# Fitting a minibinder to 6-carboxytetrahydropterin synthase

The surface this binder covered on 6-carboxytetrahydropterin synthase combines exposed strands, a largely hydrophobic helical patch and the loops around them. The binder was a 94-residue miniprotein built from helices and strands.

Target sequence: MYQIETTISFEAAHRLYGIDTYSKECSDSIHGHSYKVTVYLSRSETTKSGMVIDFKYIKKIIKETIENKYDHSLILRDIDPLVSAIQTFAPEQKLNVVSDSPTAEWMAWTFYYELFHEIKKIDEWVDIVMVSVQETENNIATYFEGEY

Starting binder: GAFEFAKSLAEALEKAVLAMNAGSGRRYEEVELILEPVPGDDPWDDTEALAEARVDEYIAQGYPAMLLLFSYAKDQDKYQVTLLVGDPDEEAQQ

The predicted pose of the binder on its target:
Amino acid sequence: MYQIETTISFEAAHRLYGIDTYSKECSDSIHGHSYKVTVYLSRSETTKSGMVIDFKYIKKIIKETIENKYDHSLILRDIDPLVSAIQTFAPEQKLNVVSDSPTAEWMAWTFYYELFHEIKKIDEWVDIVMVSVQETENNIATYFEGEY
Amino acid sequence: GAFEFAKSLAEALEKAVLAMNAGSGRRYEEVELILEPVPGDDPWDDTEALAEARVDEYIAQGYPAMLLLFSYAKDQDKYQVTLLVGDPDEEAQQ
Repeated sequence: MYQIETTISFEAAHRLYGIDTYSKECSDSIHGHSYKVTVYLSRSETTKSGMVIDFKYIKKIIKETIENKYDHSLILRDIDPLVSAIQTFAPEQKLNVVSDSPTAEWMAWTFYYELFHEIKKIDEWVDIVMVSVQETENNIATYFEGEY
Repeated sequence: GAFEFAKSLAEALEKAVLAMNAGSGRRYEEVELILEPVPGDDPWDDTEALAEARVDEYIAQGYPAMLLLFSYAKDQDKYQVTLLVGDPDEEAQQ
């Protein structure tokens, strides 16, 4: 069993509208982060070239799948009144509208499955072990399917 | 990078907030973009406290206010865009 990891980064902003939060500022405030996303990949046996997958190749796939979609975007829950305001009055601002609270945990889960689908199209023998989303120096959310 | 994104986002939010103000039937007396890199140990908390004090000043005068803050802490390479809304009718009910 061999495992590799690689990291991309992007800039995005969000707010957690429509949930009970620990303060009004958390639900009413838009916070921007320089996110770091680390993707952990495994293979039972390396390829003939001695790799799990080529680092440059997988980084390109991760960038196309995650960074292209979310970089420089405002991520808002669909019930947030700012959605229609941005779409109408500031359509130049890249907007991702989502059905759940756009937390770091939601991102880790979402990115895991978005990458899972893309990677399986390319190489069925490469597994995603987990995805970590770091939103600040000290705050990291990680998703994995669980042990088995 | 981060600074350029935060600046463009603040501009987009300013447009959206001003349009919401005009179309909502609520009249906010002030919509303001505060670009204050507050020097100190915690530029995020210090800037937010200044914005809250400004919103409180408008509320004390009986005016609703919206403040849009842009804060950039260069030493941390971090940014925050915060929307604060003060409404004297909500405060008076408490």

At the start, the binder's first helix ran from target Glu11 and His72 across to Ala85, Ile86 and Phe89, while its third strand lay along target Ile30 to His33. Each variant was made from the best design so far and compared with it. All structures and binding effects here were predicted by computer, and none was measured.

## 1. Tyr79Arg and Leu83His

Binder Tyr79 lay against target Gly32 and His33 and hydrogen-bonded to Glu11 and the backbone of Ala12 and His33. Binder Leu83 only grazed target Arg15, Asp28 and Ser29. The variant ranked worse and could not be placed reliably on the target. Losing the well-connected tyrosine is a plausible cause, though the histidine may share the blame.

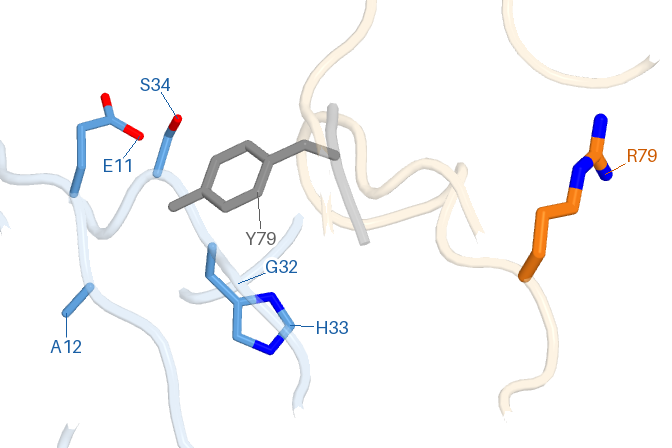
Tyr79Arg laid onto the earlier pose near target Glu11, Gly32 and His33, with the old side chain gray, the new one orange and target residues blue. Only one of the repeated predictions is pictured each time, with dashes for its possible hydrogen bonds; the description keeps to bonds found in a majority of the models.

## 2. Met20Phe

Met20, in the binder's first helix, rested on target Ala85. With phenylalanine there, computed binding went down. The ring only brushed target Phe89, and binder Lys15 and Ala16 lost contact with target Ala90 and Ile86, respectively. A rigid ring probably fitted this patch less easily than flexible methionine.

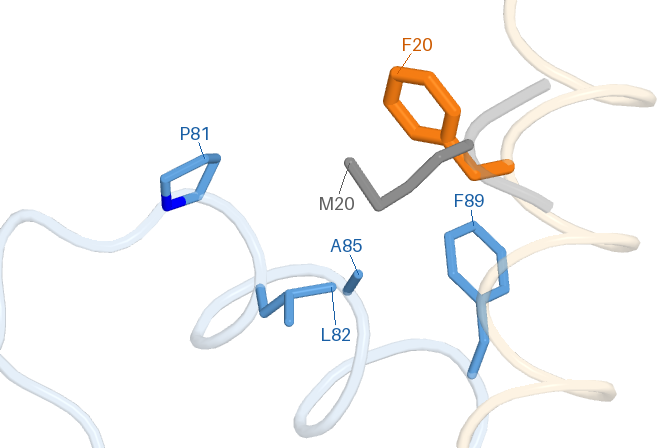
Met20Phe with target Pro81, Leu82, Ala85 and Phe89.

## 3. Ala12Val

The binder's Ala12 sat against target Gln93. Valine was expected to hurt binding. It kept that contact, and binder Met20 reached target Phe89, but binder Leu9, Lys15 and Ala16 each lost a partner. The branched side chain may have nudged the helix off its seat.

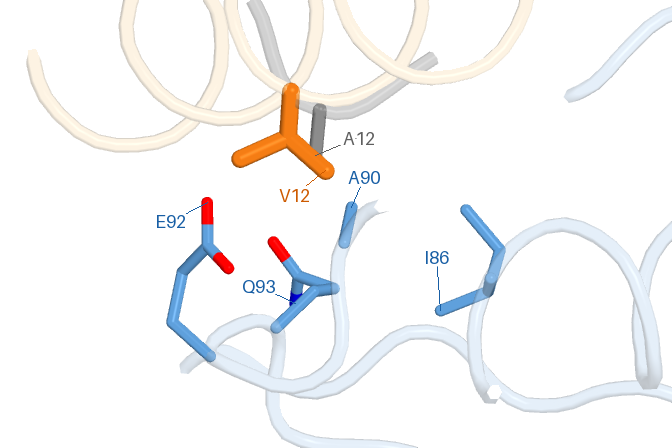
Binder mutation Ala12Val with target Ile86, Ala90, Glu92 and Gln93.

## 4. Phe5Leu

Binder Phe5 touched target Glu11, Ala12, Ala13, His72 and Ser73. The leucine variant ranked far better and became the best design so far.

Leu5 kept Glu11, Ala12 and His72, and the whole binder shifted. Its Tyr79 lost some contacts and its Lys15 left target Ala90, while Trp44 in its second helix settled on target His31, His33 and Thr136. The gain probably owed more to this new pose than to leucine's own contacts.

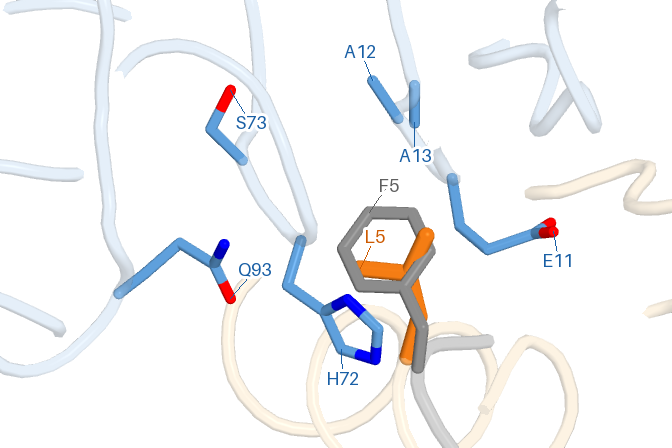
Phe5Leu with target Glu11, Ala12, Ala13, His72 and Ser73.

## 5. Phe70Leu

In the shifted pose, Phe70 on the binder's second strand made backbone hydrogen bonds with target Ile30 and Gly32. Predicted affinity was far lower with leucine, and no dependable pose emerged. Leucine has the same backbone groups, so the ring may have been needed to hold the strand in place.

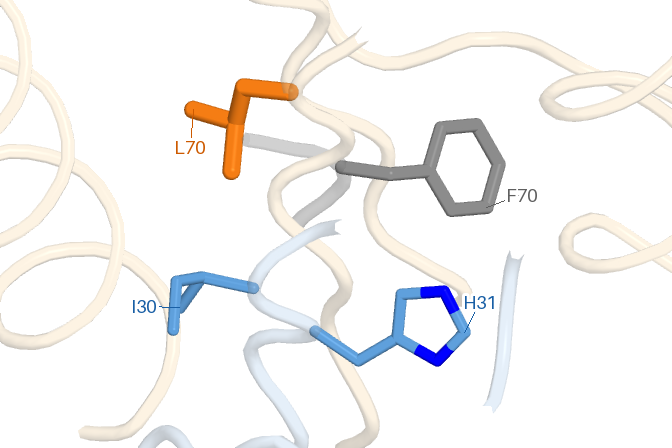
Phe70Leu laid onto the earlier pose beside target Ile30 and His31.

## 6. Leu9Phe

Binder Leu9 nestled against target Leu74 and Gln93. Phenylalanine sent computed binding sharply down and left the binder's placement uncertain. The space under the first helix was probably too tight for a ring.

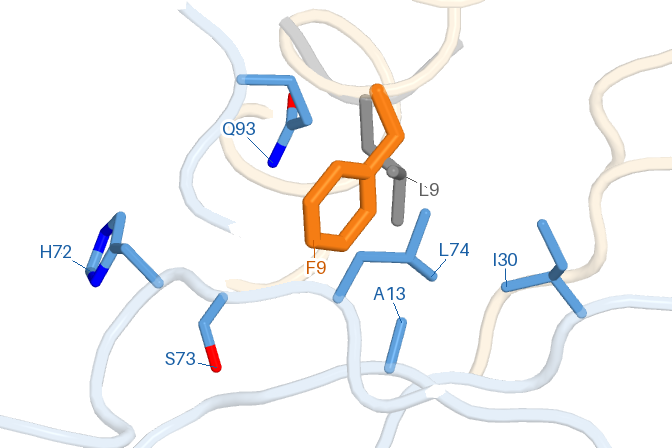
Leu9Phe with target Ile30, His72, Leu74 and Gln93.

## 7. Ser71Phe

Ser71, on the binder's second strand, touched target Gly32. This mutation was expected to help, and it was carried forward alongside Leu5. Phe71 still lay on Gly32, while binder Lys15 gained target Phe89 and binder Met66 gained target Asp28. Glycine leaves the backbone uncovered, which may make it a good resting place for a flat ring.

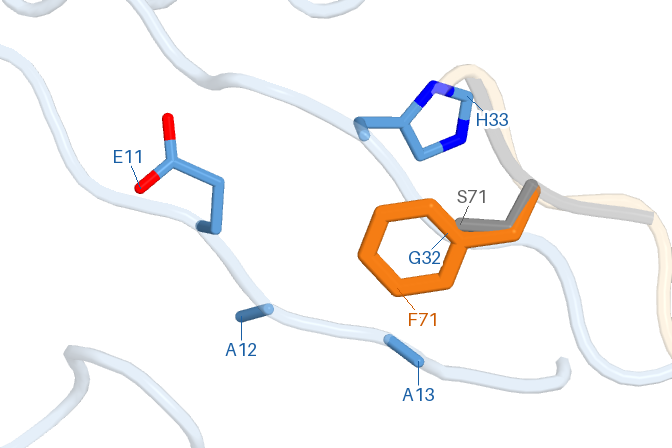
Ser71Phe with target Glu11, Ala12, Gly32 and His33.

## 8. Glu48Trp and Leu68Asn

Binder Glu48 hydrogen-bonded to target His31, and binder Leu68 paired its backbone with target Ile30. Together, the mutations ranked far worse.

Trp48 lay against target Glu25, Ser29 and His31 without the hydrogen bond. Asn68 hardly reached Ile30, and binder Tyr72 lost its backbone bond to target Gly32. Asparagine is a poor strand former and may have loosened the pairing, but neither mutation was tested alone.

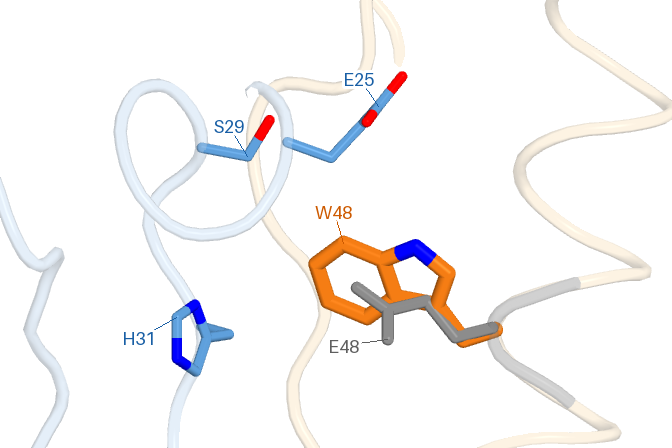
Glu48Trp with target Glu25, Ser29 and His31.

## 9. Glu52Gly and Met66Tyr

Binder Glu52 had no lasting contact with the target, whereas binder Met66 leaned on target Asp28. Computed binding stayed about the same, and the mutations were not kept. Neither new residue held on to the target. Small changes elsewhere may have balanced out: binder Leu67 and Phe70 gained target Ser29 and His31, respectively, while binder Lys15 lost target Phe89.

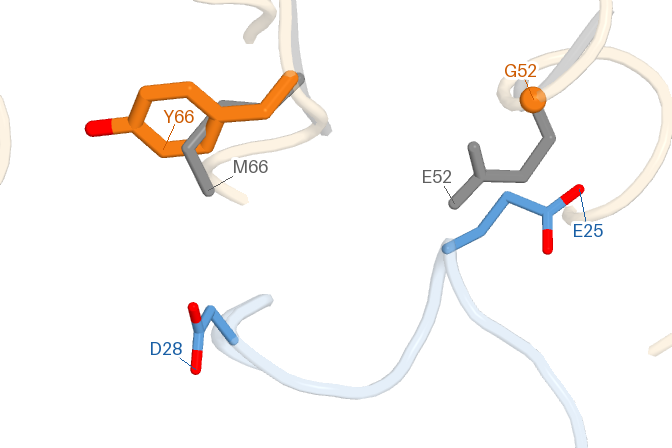
Met66Tyr and Glu52Gly with target Glu25 and Asp28.

## 10. Tyr72Val

The backbone of binder Tyr72 was hydrogen-bonded to target Gly32. Valine ranked far worse. It only skimmed Gly32 and Ser34, and the backbone bond disappeared, which a new bond from binder Asp42 to target Asn138 did not make up for. Valine generally suits strands, so tyrosine's larger side chain probably helped position this one.

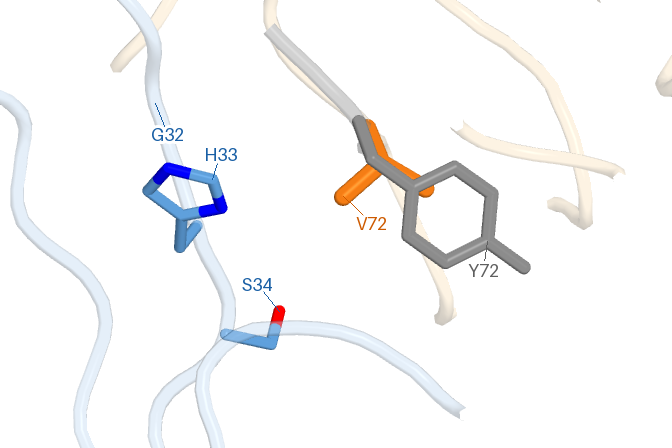
Tyr72Val with target Gly32, His33 and Ser34.

## 11. Ala2Arg

Ala2, at the start of the binder's first helix, sat against target Glu11. Arginine brought a large drop in predicted affinity. Despite its opposite charge, it made only glancing contact with Glu11, and binder Met66 lost target Asp28. A long side chain may be hard to accommodate where alanine fitted closely.

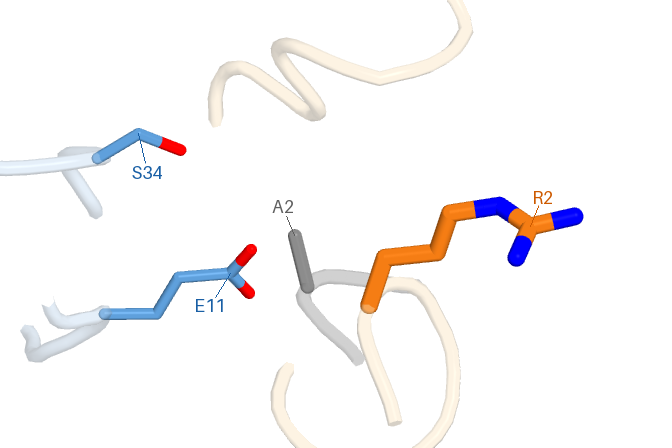
Ala2Arg with target Glu11 and Ser34.

## 12. Ala2Arg and Met66Ala

This variant replaced both binder Ala2, beside target Glu11, and binder Met66, on target Asp28. It ranked far worse. Arg2 formed a salt bridge with Glu11 this time, while Ala66 made no stable contact. Arginine alone had already done badly, so the result says little about Ala66.

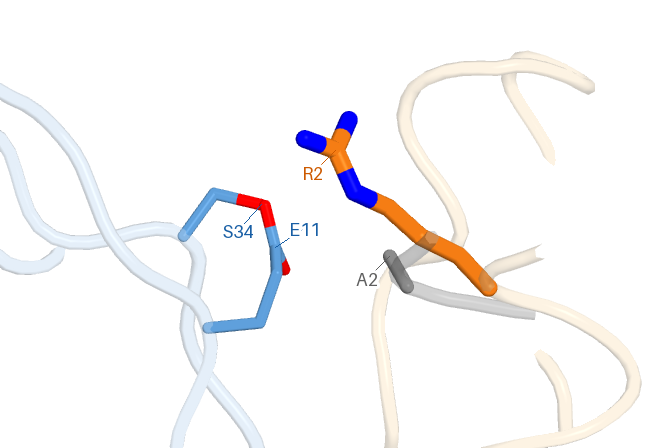
Ala2Arg, from the double mutant, with target Glu11 and Ser34.

## 13. Ala16Gln and Glu48Arg

Binder Ala16 was tucked against target Ala85 and Ile86, and binder Glu48 hydrogen-bonded to target His31. The pair was expected to hurt binding badly, and no trustworthy pose was found. Glutamine may have crowded a hydrophobic spot, or arginine may have spoiled the bond to His31. The two effects cannot be separated.

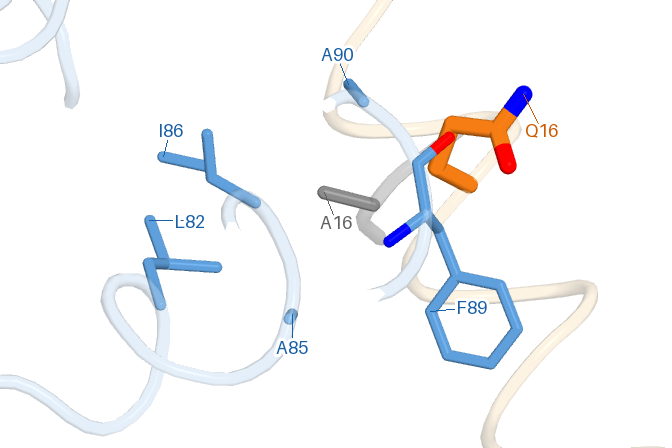
Ala16Gln with target Leu82, Ala85, Ile86 and Phe89.

## 14. Leu5Phe and Met66Arg

Binder Leu5 touched target Glu11, Ala12 and His72, and binder Met66 rested on target Asp28. Computed binding went up, making this the best design so far.

The restored Phe5 added target Ser73. Arg66 hydrogen-bonded to the backbone of Asp28, despite lying near the like charge of target Arg15. Either mutation could explain the gain. The earlier advantage of leucine seems to have depended on context, since the shifted pose persisted with phenylalanine back.

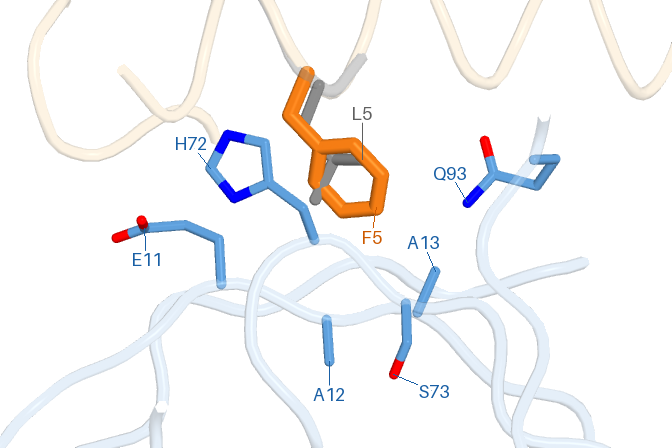
Leu5Phe with target Glu11, Ala12, His72 and Ser73.

## 15. Leu69Ile

Binder Leu69 lay against target Ile30. Isoleucine left predicted affinity essentially unchanged and was not adopted. It touched Ile30 more lightly, while binder Leu13 gained target Leu82, perhaps an even trade.

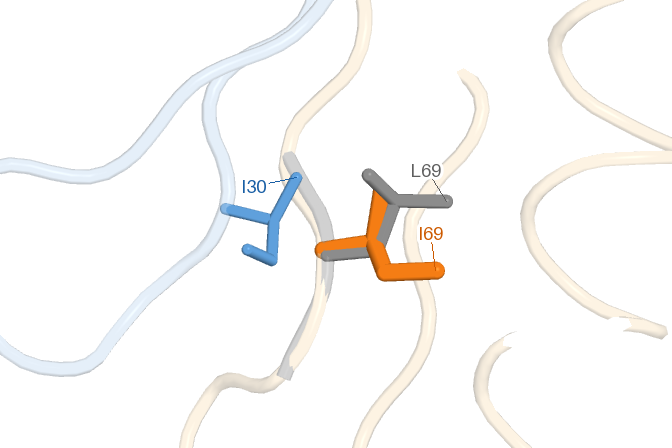
Leu69Ile with target Ile30.

## 16. Ser8Ala

Binder Ser8 only just reached target Gln93. The alanine variant ranked about level, so serine stayed. The contact remained marginal, suggesting that the hydroxyl contributed little.

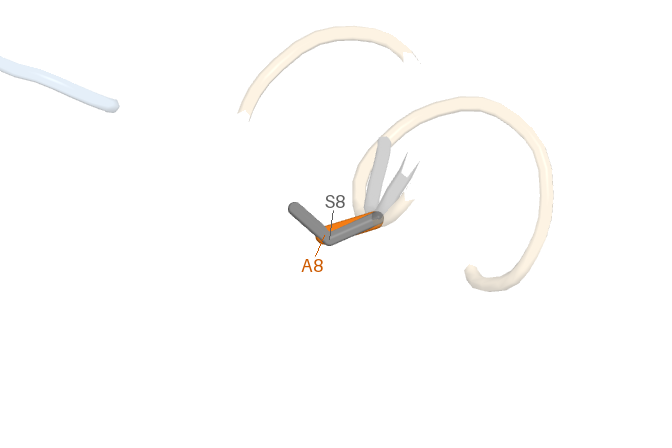
Ser8Ala, with no target residue close enough to be drawn.

## 17. Ala2Arg and Asp42Glu

Binder Ala2 touched target Glu11, and Asp42, in a binder loop, grazed target Asn138. Computed binding fell steeply. Arg2 formed a salt bridge with Glu11, Glu42 found no regular partner, and binder Lys15 lost target Phe89. Arg2 is the likelier cause, given its result alone, though the contacts do not explain so large a drop.

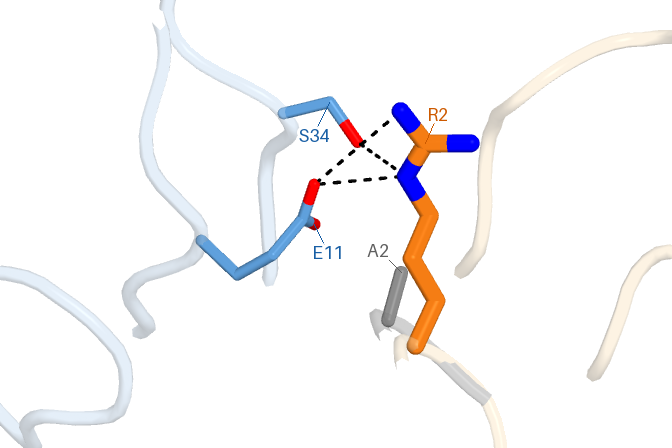
Ala2Arg, from the variant with Asp42Glu, beside target Glu11 and Ser34.

## The best design overall

Variant 14 finished on top, ranking far better than the start, with a confidently predicted interface. Because position 5 had returned to phenylalanine, it differed from the start only by Met66Arg and Ser71Phe.

Final binder: GAFEFAKSLAEALEKAVLAMNAGSGRRYEEVELILEPVPGDDPWDDTEALAEARVDEYIAQGYPARLLLFFYAKDQDKYQVTLLVGDPDEEAQQ

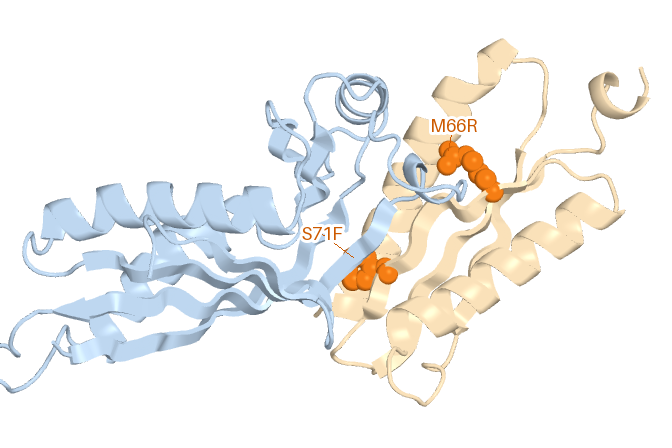
The final complex, with the target pale blue, the binder pale orange and the side chains that differ from the start as orange spheres.

## What this target wants from a binder

The predictions favor a strand paired with target Ile30 and Gly32, here through the backbone of binder Leu68, Phe70 and Tyr72. Aromatic side chains were preferred at binder positions 70, 71 and 72, and either leucine or isoleucine served at 69. Arg66 reached the backbone of target Asp28, though its own contribution was never isolated.

They also favor a closely seated helix, with alanine at binder positions 2 and 12, leucine at 9 and flexible methionine at 20. Position 5 took leucine or phenylalanine, depending on context. In the final model, binder Ala16 fitted against target Ala85 and Ile86, and binder Lys15 formed a salt bridge with target Glu92. From the second helix, binder Trp44 covered target His31, His33 and Thr136, and binder Glu48 hydrogen-bonded to His31. Positions 16 and 48 were changed only in double mutants, and 15 and 44 not at all.

The predictions argue against adding bulk under the first helix, shrinking the aromatic residues on the pairing strand, and placing arginine at binder position 2, even when it forms a salt bridge with target Glu11.